# Shaping a minibinder for bacterial phosphoglycerate mutase

This site on bacterial phosphoglycerate mutase poses a mixed chemical problem. Its helices place charged side chains among small and hydrophobic ones, while a neighbouring strand exposes backbone groups. A binder has to cover the nonpolar surface without leaving buried polar groups short of partners.

Target sequence: MPTAFFITHPEVSVDPATPVPAWRLSDRGVTRMRAFAGCAVLSGLTSIWSSSEAKAIEAAGLLAAGFGLPVQVDEQLGENDRSATGFLPPVDFERVADAFFANPHESVCGWERALDAQDRVARAVFRILATHHDGDIAFVSHGGVGTLLLCKLLNAPVSRSRDQPFQGHFFAFCLPGCKIIHEWQPIAER

Starting binder, 65 residues: MKITDVNLKDKDREIYSKMNDEELKEYLRKHGNSIELESKDGLVVVVTVLEDIIDVFLVKFPKKR

Folding the sequences together gives this model.
């Protein structure tokens, strides 16, 4: 049965002189993504999709290069919109992210509501799947919306308890029923 | 995938097909480790050097409104 993989970009380079949306994969992120691209579990890929964010496109590109597939971009696969706060120091970010998942019906600090982000990413994934015919498919995206989609496919309430423990993970679900095969697993050793 | 595997537009093919791998790496490092070109079929061609390896991949952006 065909498998869908939802993949989060790995580690990025923190550059204080550059806006966060422009951050690219770190050397470690590149190494981990290249290792993942070589895994046998992905050998059946026929389609690769990415959000429009630079780090996701770069991650998807490293994956795509090994299969001779183009990276297909859909901006609706993007992370929850956090532009209302811009860059947050790590402690502040974690507090807002906790509140975001805990209050999915509210706009926390002006962020896109978790339920709206969940609906947006789910609709994008299902729309893309409706056009998908043969083989396995990859979606390269982000941890926030990925955890929201995971909760939805499990028929579970939104909870940060299902979040990836660090950047660079994937979960898998079977097609056409979208039943979860496994939750977050790392793309490669940390 | 190598840059020679891509159906580049003629002027880009003439420039980049003449570089060996070391020349291309040097060029890419001088240009922020990445360049974007266009294929004859309208896809964005990304050529990057990351950890001393050249990667070439194609990106299909959605049509503009």
């Amino acid at each position: 049965m065909p498998t869908a993989f939802f993949i989060t970009h790995p580690e990025v380079s923190v550059d204080p002189a550059t806006p966060v949306p422009a951050w690219r994969l770190s050397d470690r992120g590149v190494t981990r993504m290249r290792a993942f691209a070589g895994c046998a579990v992905l050998s059946g890929l026929t389609s690769i999709w990415s959000s429009s964010e630079a780090k996701a496109i770069e991650a998807a590109g490293l994956l795509a290069a090994g299969f001779g597939l183009p990276v297909q971009v859909d901006e609706q696969l993007g992370e929850n919109d956090r532009s209302a706060t811009g860059f947050l120091p790590p402690v502040d970010f974690e507090r807002v992210a906790d509140a975001f998942f805990a209050n999915p019906h509210e706009s926390v600090c002006g962020w896109e509501r978790a339920l709206d982000a969940q609906d947006r990413v789910a609709r994008a994934v299902f729309r893309i799947l409706a056009t998908h015919h043969d083989g396995d498919i990859a979606f390269v995206s982000h941890g926030g919306v990925g955890t929201l989609l995971l909760c939805k496919l499990l028929n579970a309430p939104v909870s940060r308890s299902r979040d990836q423990p660090f950047q660079g993970h994937f979960f898998a679900f079977c097609l056409p029923g979208c039943k979860i095969i496994h939750e977050w697993q790392p793309i490669a050793e940390r | 995938m190598k840059i020679t595997d891509v159906n580049l537009k003629d002027k880009d093919r003439e420039i980049y097909s003449k570089m060996n791998d070391e020349e291309l790496k040097e060029y890419l490092r001088k240009h922020g480790n990445s360049i974007e070109l266009e294929s004859k079929d309208g896809l964005v061609v990304v050529v990057t050097v990351l950890e001393d390896i050249i990667d070439v991949f194609l990106v299909k952006f959605p049509k503009k409104r």

All structures and binding outcomes here are computed rather than measured. Each candidate is built on the baseline, the best design so far, and its substitutions carry forward only if it ranks higher.

## The binder's N-terminus and third strand

Changing M to W at position 1 is a predicted setback. Binder M1 only grazes target A65 and G68. The larger W rests against target G68, but binder D55 loses its packing on target L62, so the local gain may come at a cost elsewhere.

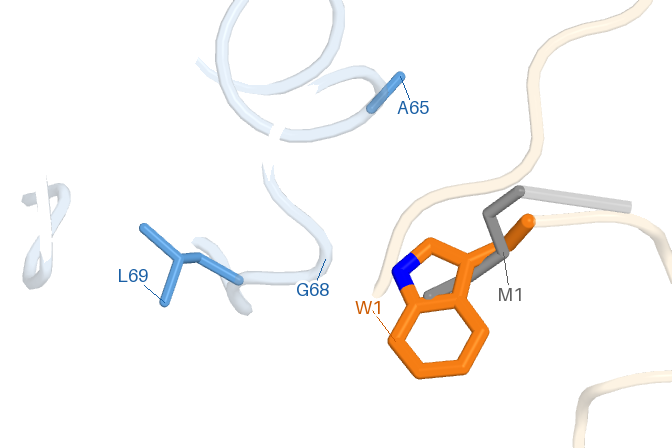
M to W at position 1 near target A65, G68 and L69, with the old side chain gray, the new one orange and target residues blue. Each close-up shows one of several predicted models, with close polar atoms joined by dashes; the text counts only contacts that most of the models share.

Given V to L at position 56 and F to M at position 57, the candidate is expected to fall far short of the baseline. In the baseline's third strand, V56 brushes target A65 and F57 lies against target G61. The candidate has no reliably modelled pose. Losing the aromatic ring is a plausible cause, but the two effects cannot be separated.

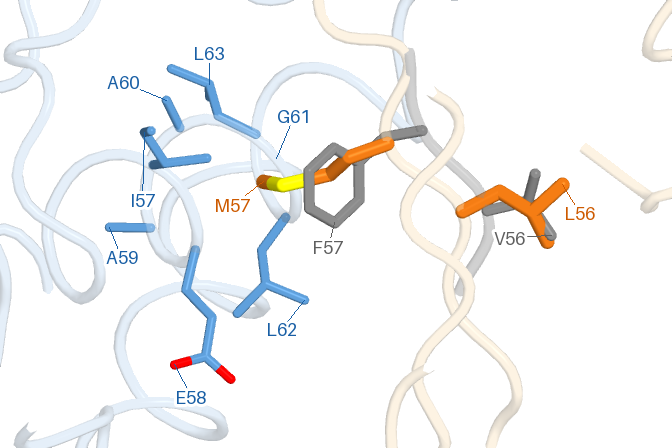
V to L at position 56 and F to M at position 57, overlaid on the earlier pose beside target I57 through L63.

## The first strand and the backbone pairing

Against the target, G to E at position 32 with S to R at position 34 makes for a better predicted binder, and both carry forward. Position 32 has no lasting target contact before or after. Binder R34 reaches target R24, whereas S34 had no steady partner. Arginines can stack despite their like charges, which may help here, though neither substitution is tested alone.

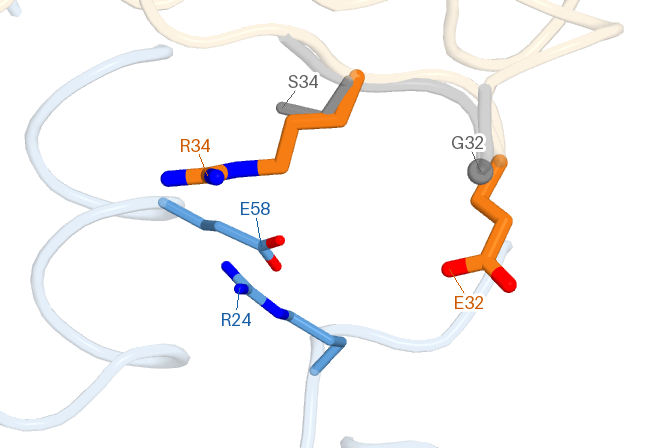
G to E at position 32 and S to R at position 34, with target R24 and E58.

With K to R at position 60, predicted affinity roughly matches the baseline, so K stays. Both residues form backbone hydrogen bonds with the backbone of target V71 and V73. Such pairing probably depends little on which long, positive side chain is attached.

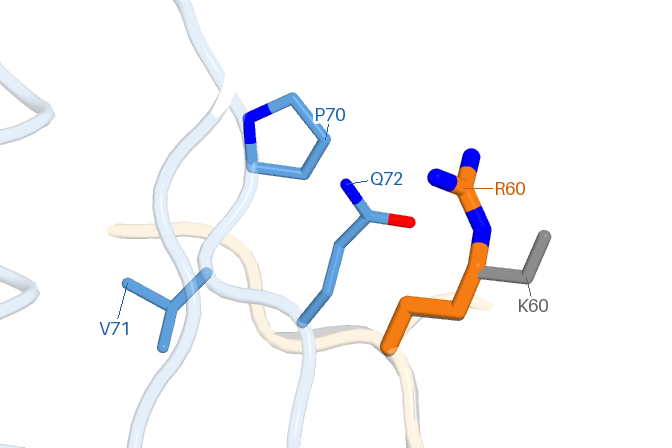
K to R at position 60, beside target P70, V71 and Q72.

## The strand facing the target helix

Changing F to L at position 57 is a large predicted setback. L still meets target G61 and adds E58, and binder M1, L50 and V59 gain contacts, while binder R34 leaves target R24. Glycine exposes a flat patch of helix, which a ring may cover better than a branched side chain. More contacts need not mean a better fit.

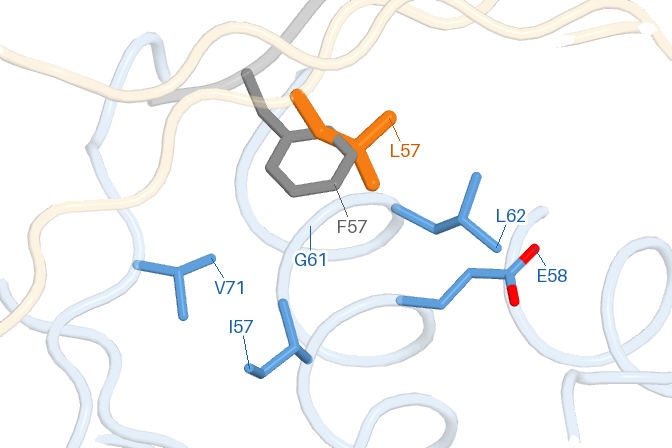
F to L at position 57, among target I57, E58, G61 and L62.

Given V to W at position 59, binding is expected to fall far below the baseline. Binder V59 lightly touches target I57, V71 and V73, and with W no dependable pose emerges. The indole ring is probably too bulky for this junction of helix and strand.

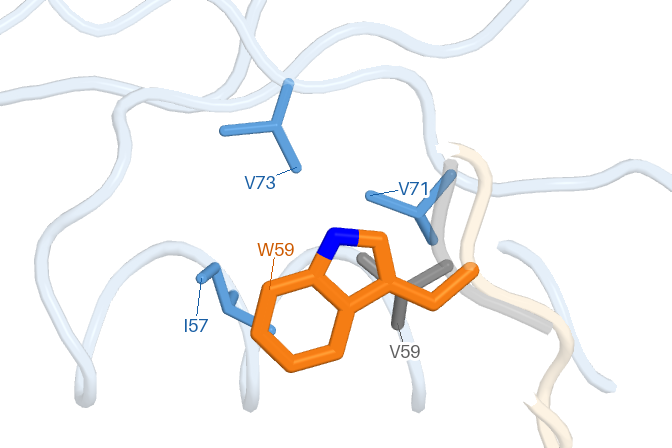
V to W at position 59, with target I57, V71 and V73.

F to Y at position 57 makes for a better predicted binder and joins the baseline. Y keeps the ring on target G61 and extends to A65. Binder M1 gains a backbone hydrogen bond with target A65 and packing on G68, and binder V59 settles against target I57, although binder E51 loses its hydrogen bond to target T31. A slightly longer aromatic side chain may seat the whole strand better.

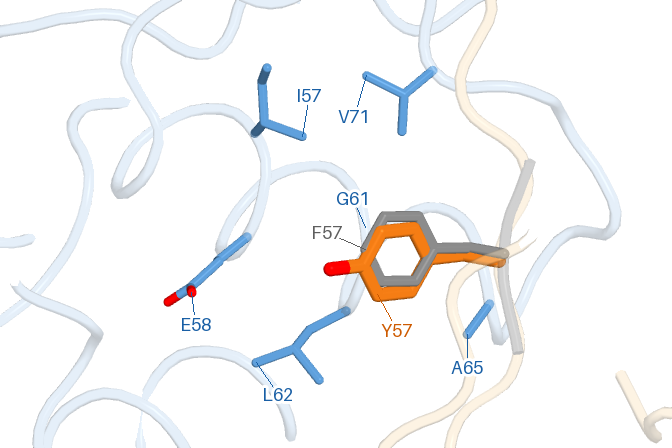
F to Y at position 57, with target I57, G61, L62 and A65.

With V to I at position 56 and R to K at position 65, computed affinity is about level, and neither is kept. Position 56 still only skims target A65, and position 65 has no steady partner. Binder M1 loses its contacts while L50 and I53 gain some, shifts that may offset each other.

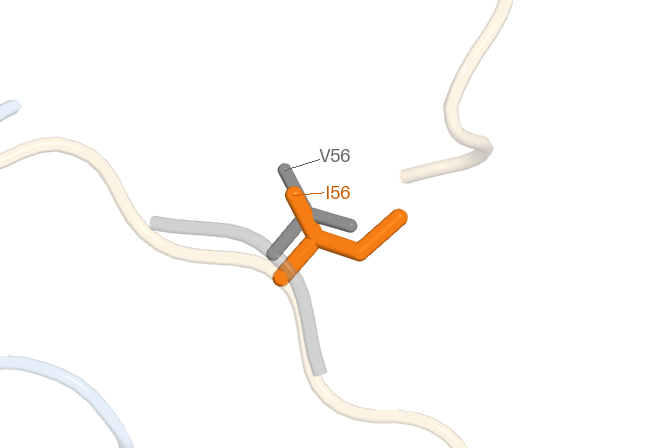
V to I at position 56, with no target residue near enough to draw.

## Around the target's arginines

Changing R to Y at binder position 34 is a large predicted setback. Binder R34 lies against target R24, but the Y candidate cannot be placed with confidence. Removing a like-charge pairing looks attractive on paper, yet arginine's reach and flexibility may matter more.

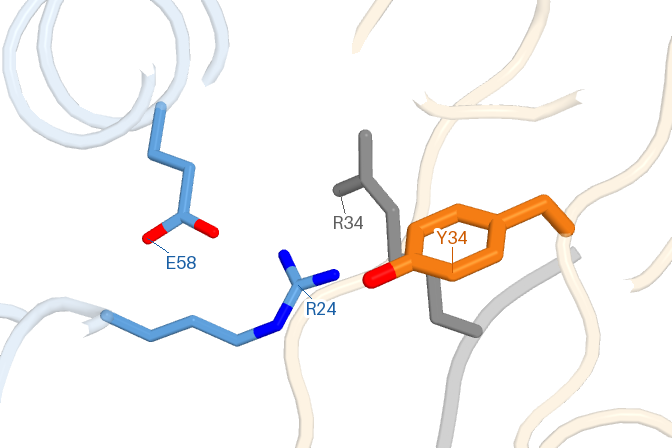
R to Y at binder position 34, overlaid on the earlier pose near target R24 and E58.

Given R to K at position 34 and V to W at position 59, the candidate is expected to trail the baseline by a wide margin. The original residues contact target R24 and I57, respectively, and the new pair yields no trustworthy pose. W59 is already damaging alone, so this says little about K34.

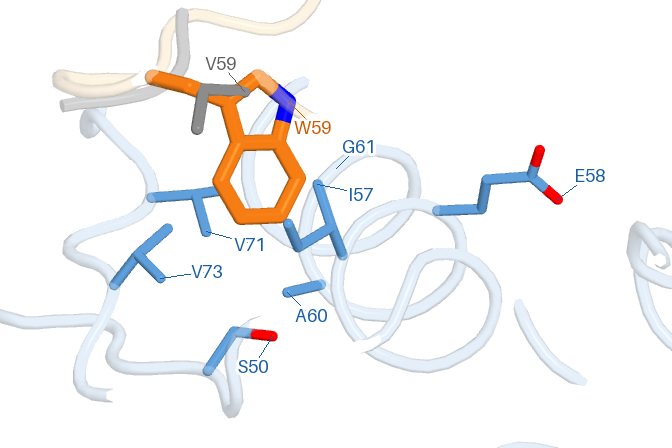
V to W at position 59, overlaid on the earlier pose among target I57, G61, V71 and V73.

D to Q at position 55 makes for a worse predicted binder. On the third strand, binder D55 forms a salt bridge with target R34 and sits against L62. Neutral Q offers only a hydrogen bond to that arginine and loses the packing, suggesting that a short, negative side chain suits this spot.

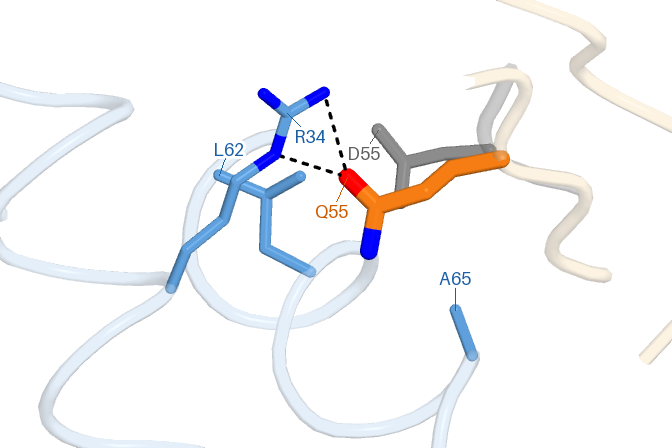
D to Q at position 55, with target R34, L62 and A65.

With L to V at position 50, predicted affinity rises, and this candidate becomes the baseline. On the second strand, V preserves the packing on target V30 and the backbone hydrogen bond to target R34, and adds contact with D27. Binder I53 also gains a backbone hydrogen bond to that arginine. The shorter, strand-favoring valine may let this turn sit closer.

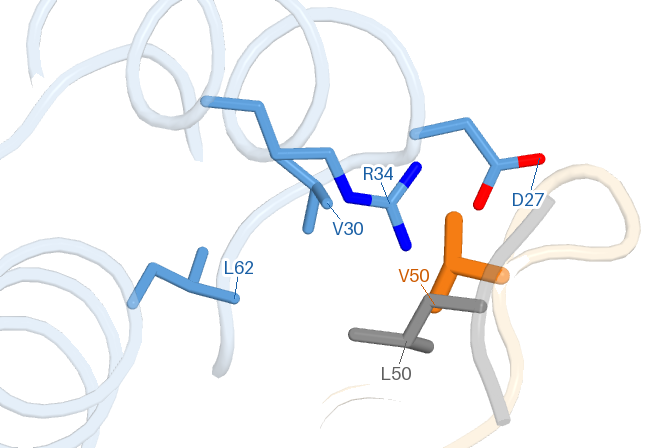
L to V at position 50, with target D27, V30, R34 and L62.

Changing D to W at position 55 is a large predicted setback. W touches target R34 and L62 but cannot form the salt bridge. Binder V50 and I53 lose their backbone hydrogen bonds to target R34, and V50 leaves target D27. Added bulk seems to compound the loss of charge by disturbing the arginine's other partners.

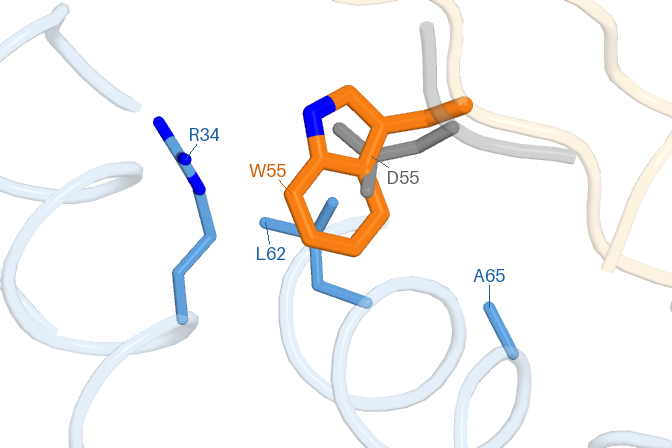
D to W at position 55, with target R34, L62 and A65.

Given R to D at position 34 and Y to H at position 57, binding is expected to fall far short of the baseline. The original residues meet target R24 and G61, and no credible pose is found after the change. D might have attracted target R24, but it is shorter than R, and H is a smaller, more polar ring than Y. Either substitution could be responsible.

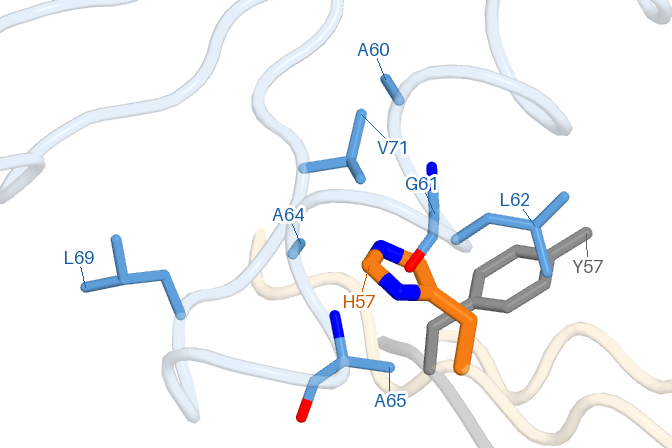
Y to H at position 57, overlaid on the earlier pose near target G61, L62, A64 and A65.

## The two ends of the interface

F to L at position 61 makes for essentially unchanged predicted binding, so F stays. In the binder's last loop, F61 rests on target I57 and V73. L only grazes V73, and binder K60 loses its backbone hydrogen bond to that residue. The contacts do not explain why these losses cost so little.

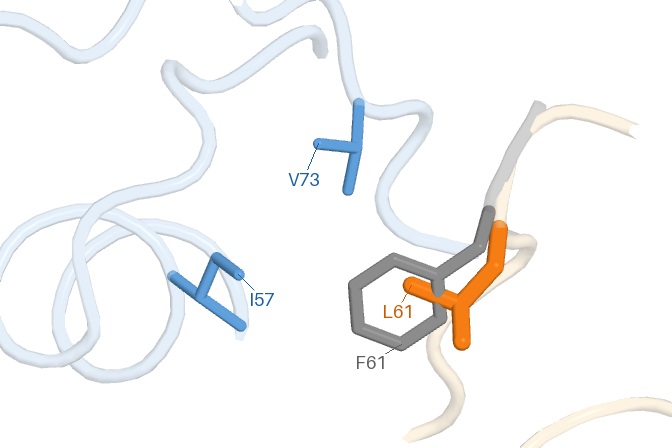
F to L at position 61, with target I57 and V73.

With I to E at position 53 and L to E at position 58, computed affinity about equals the baseline, and neither is retained. Binder E53 keeps the contacts of I53 with target R34 and adds a salt bridge. Binder E58 keeps its backbone bond to target V71 but gives up packing on P70, and binder M1 leaves target G68. A gain and a loss may cancel, or both may be small.

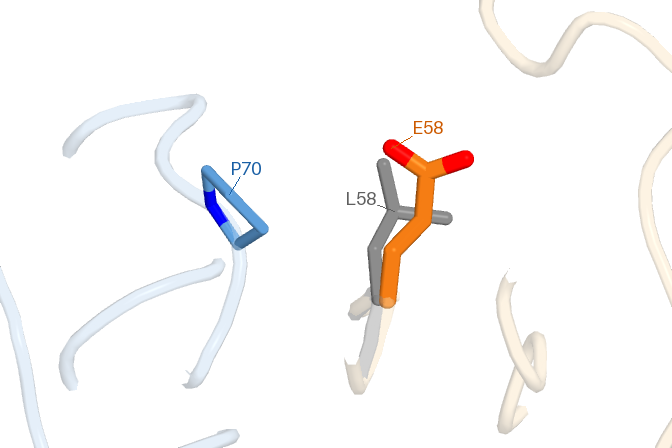
L to E at position 58, beside target P70.

Changing R to I at position 34 and V to S at position 50 is a large predicted setback. In the baseline, binder R34 meets target R24, and V50 contacts target D27, V30 and R34. The candidate has no convincing pose. Shorter reach at one position and less hydrophobic surface at the other are both possible causes.

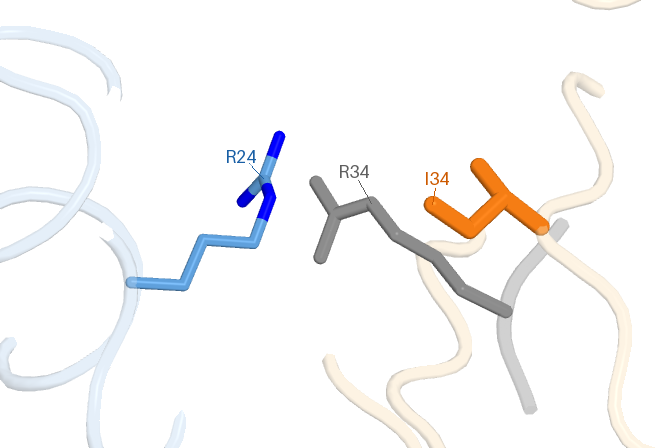
R to I at binder position 34, overlaid on the earlier pose beside target R24.

## The whole interface

The best design carries G to E at position 32, S to R at position 34, L to V at position 50 and F to Y at position 57. Its predicted binding is far better than that of the start, and its interface is modelled with confidence.

Final sequence: MKITDVNLKDKDREIYSKMNDEELKEYLRKHENRIELESKDGLVVVVTVVEDIIDVYLVKFPKKR

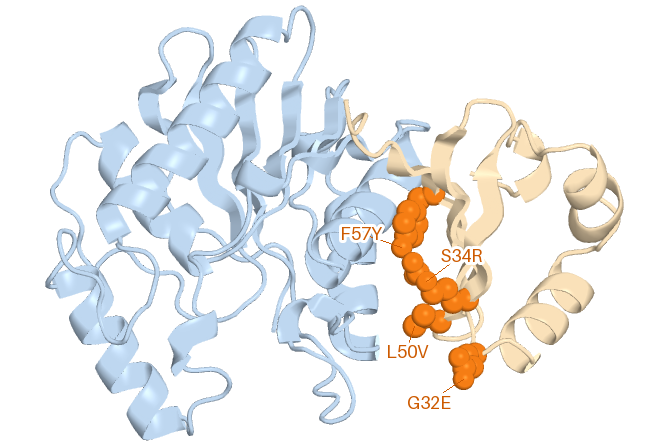
The final complex, with the target pale blue, the binder pale orange and side chains that differ from the start as orange spheres.

The predictions favor a binder that pairs its backbone at positions 58 and 60 with target V71 and V73 and lays an aromatic ring, preferably Y57, over target G61. Around target R34, they favor negative D55, compact hydrophobic V50, and backbone hydrogen bonds from positions 50 and 53. Facing target R24, arginine is the best residue tried at binder position 34, in the company of E32.

The substitutions tried at binder positions 53, 58, 60, 61 and 65 are tolerated without predicted gain, some only in pairs. The changes to avoid are W at positions 1, 55 or 59, loss of the charge at 55, an aliphatic side chain at 57, and Y in place of the binder's R34.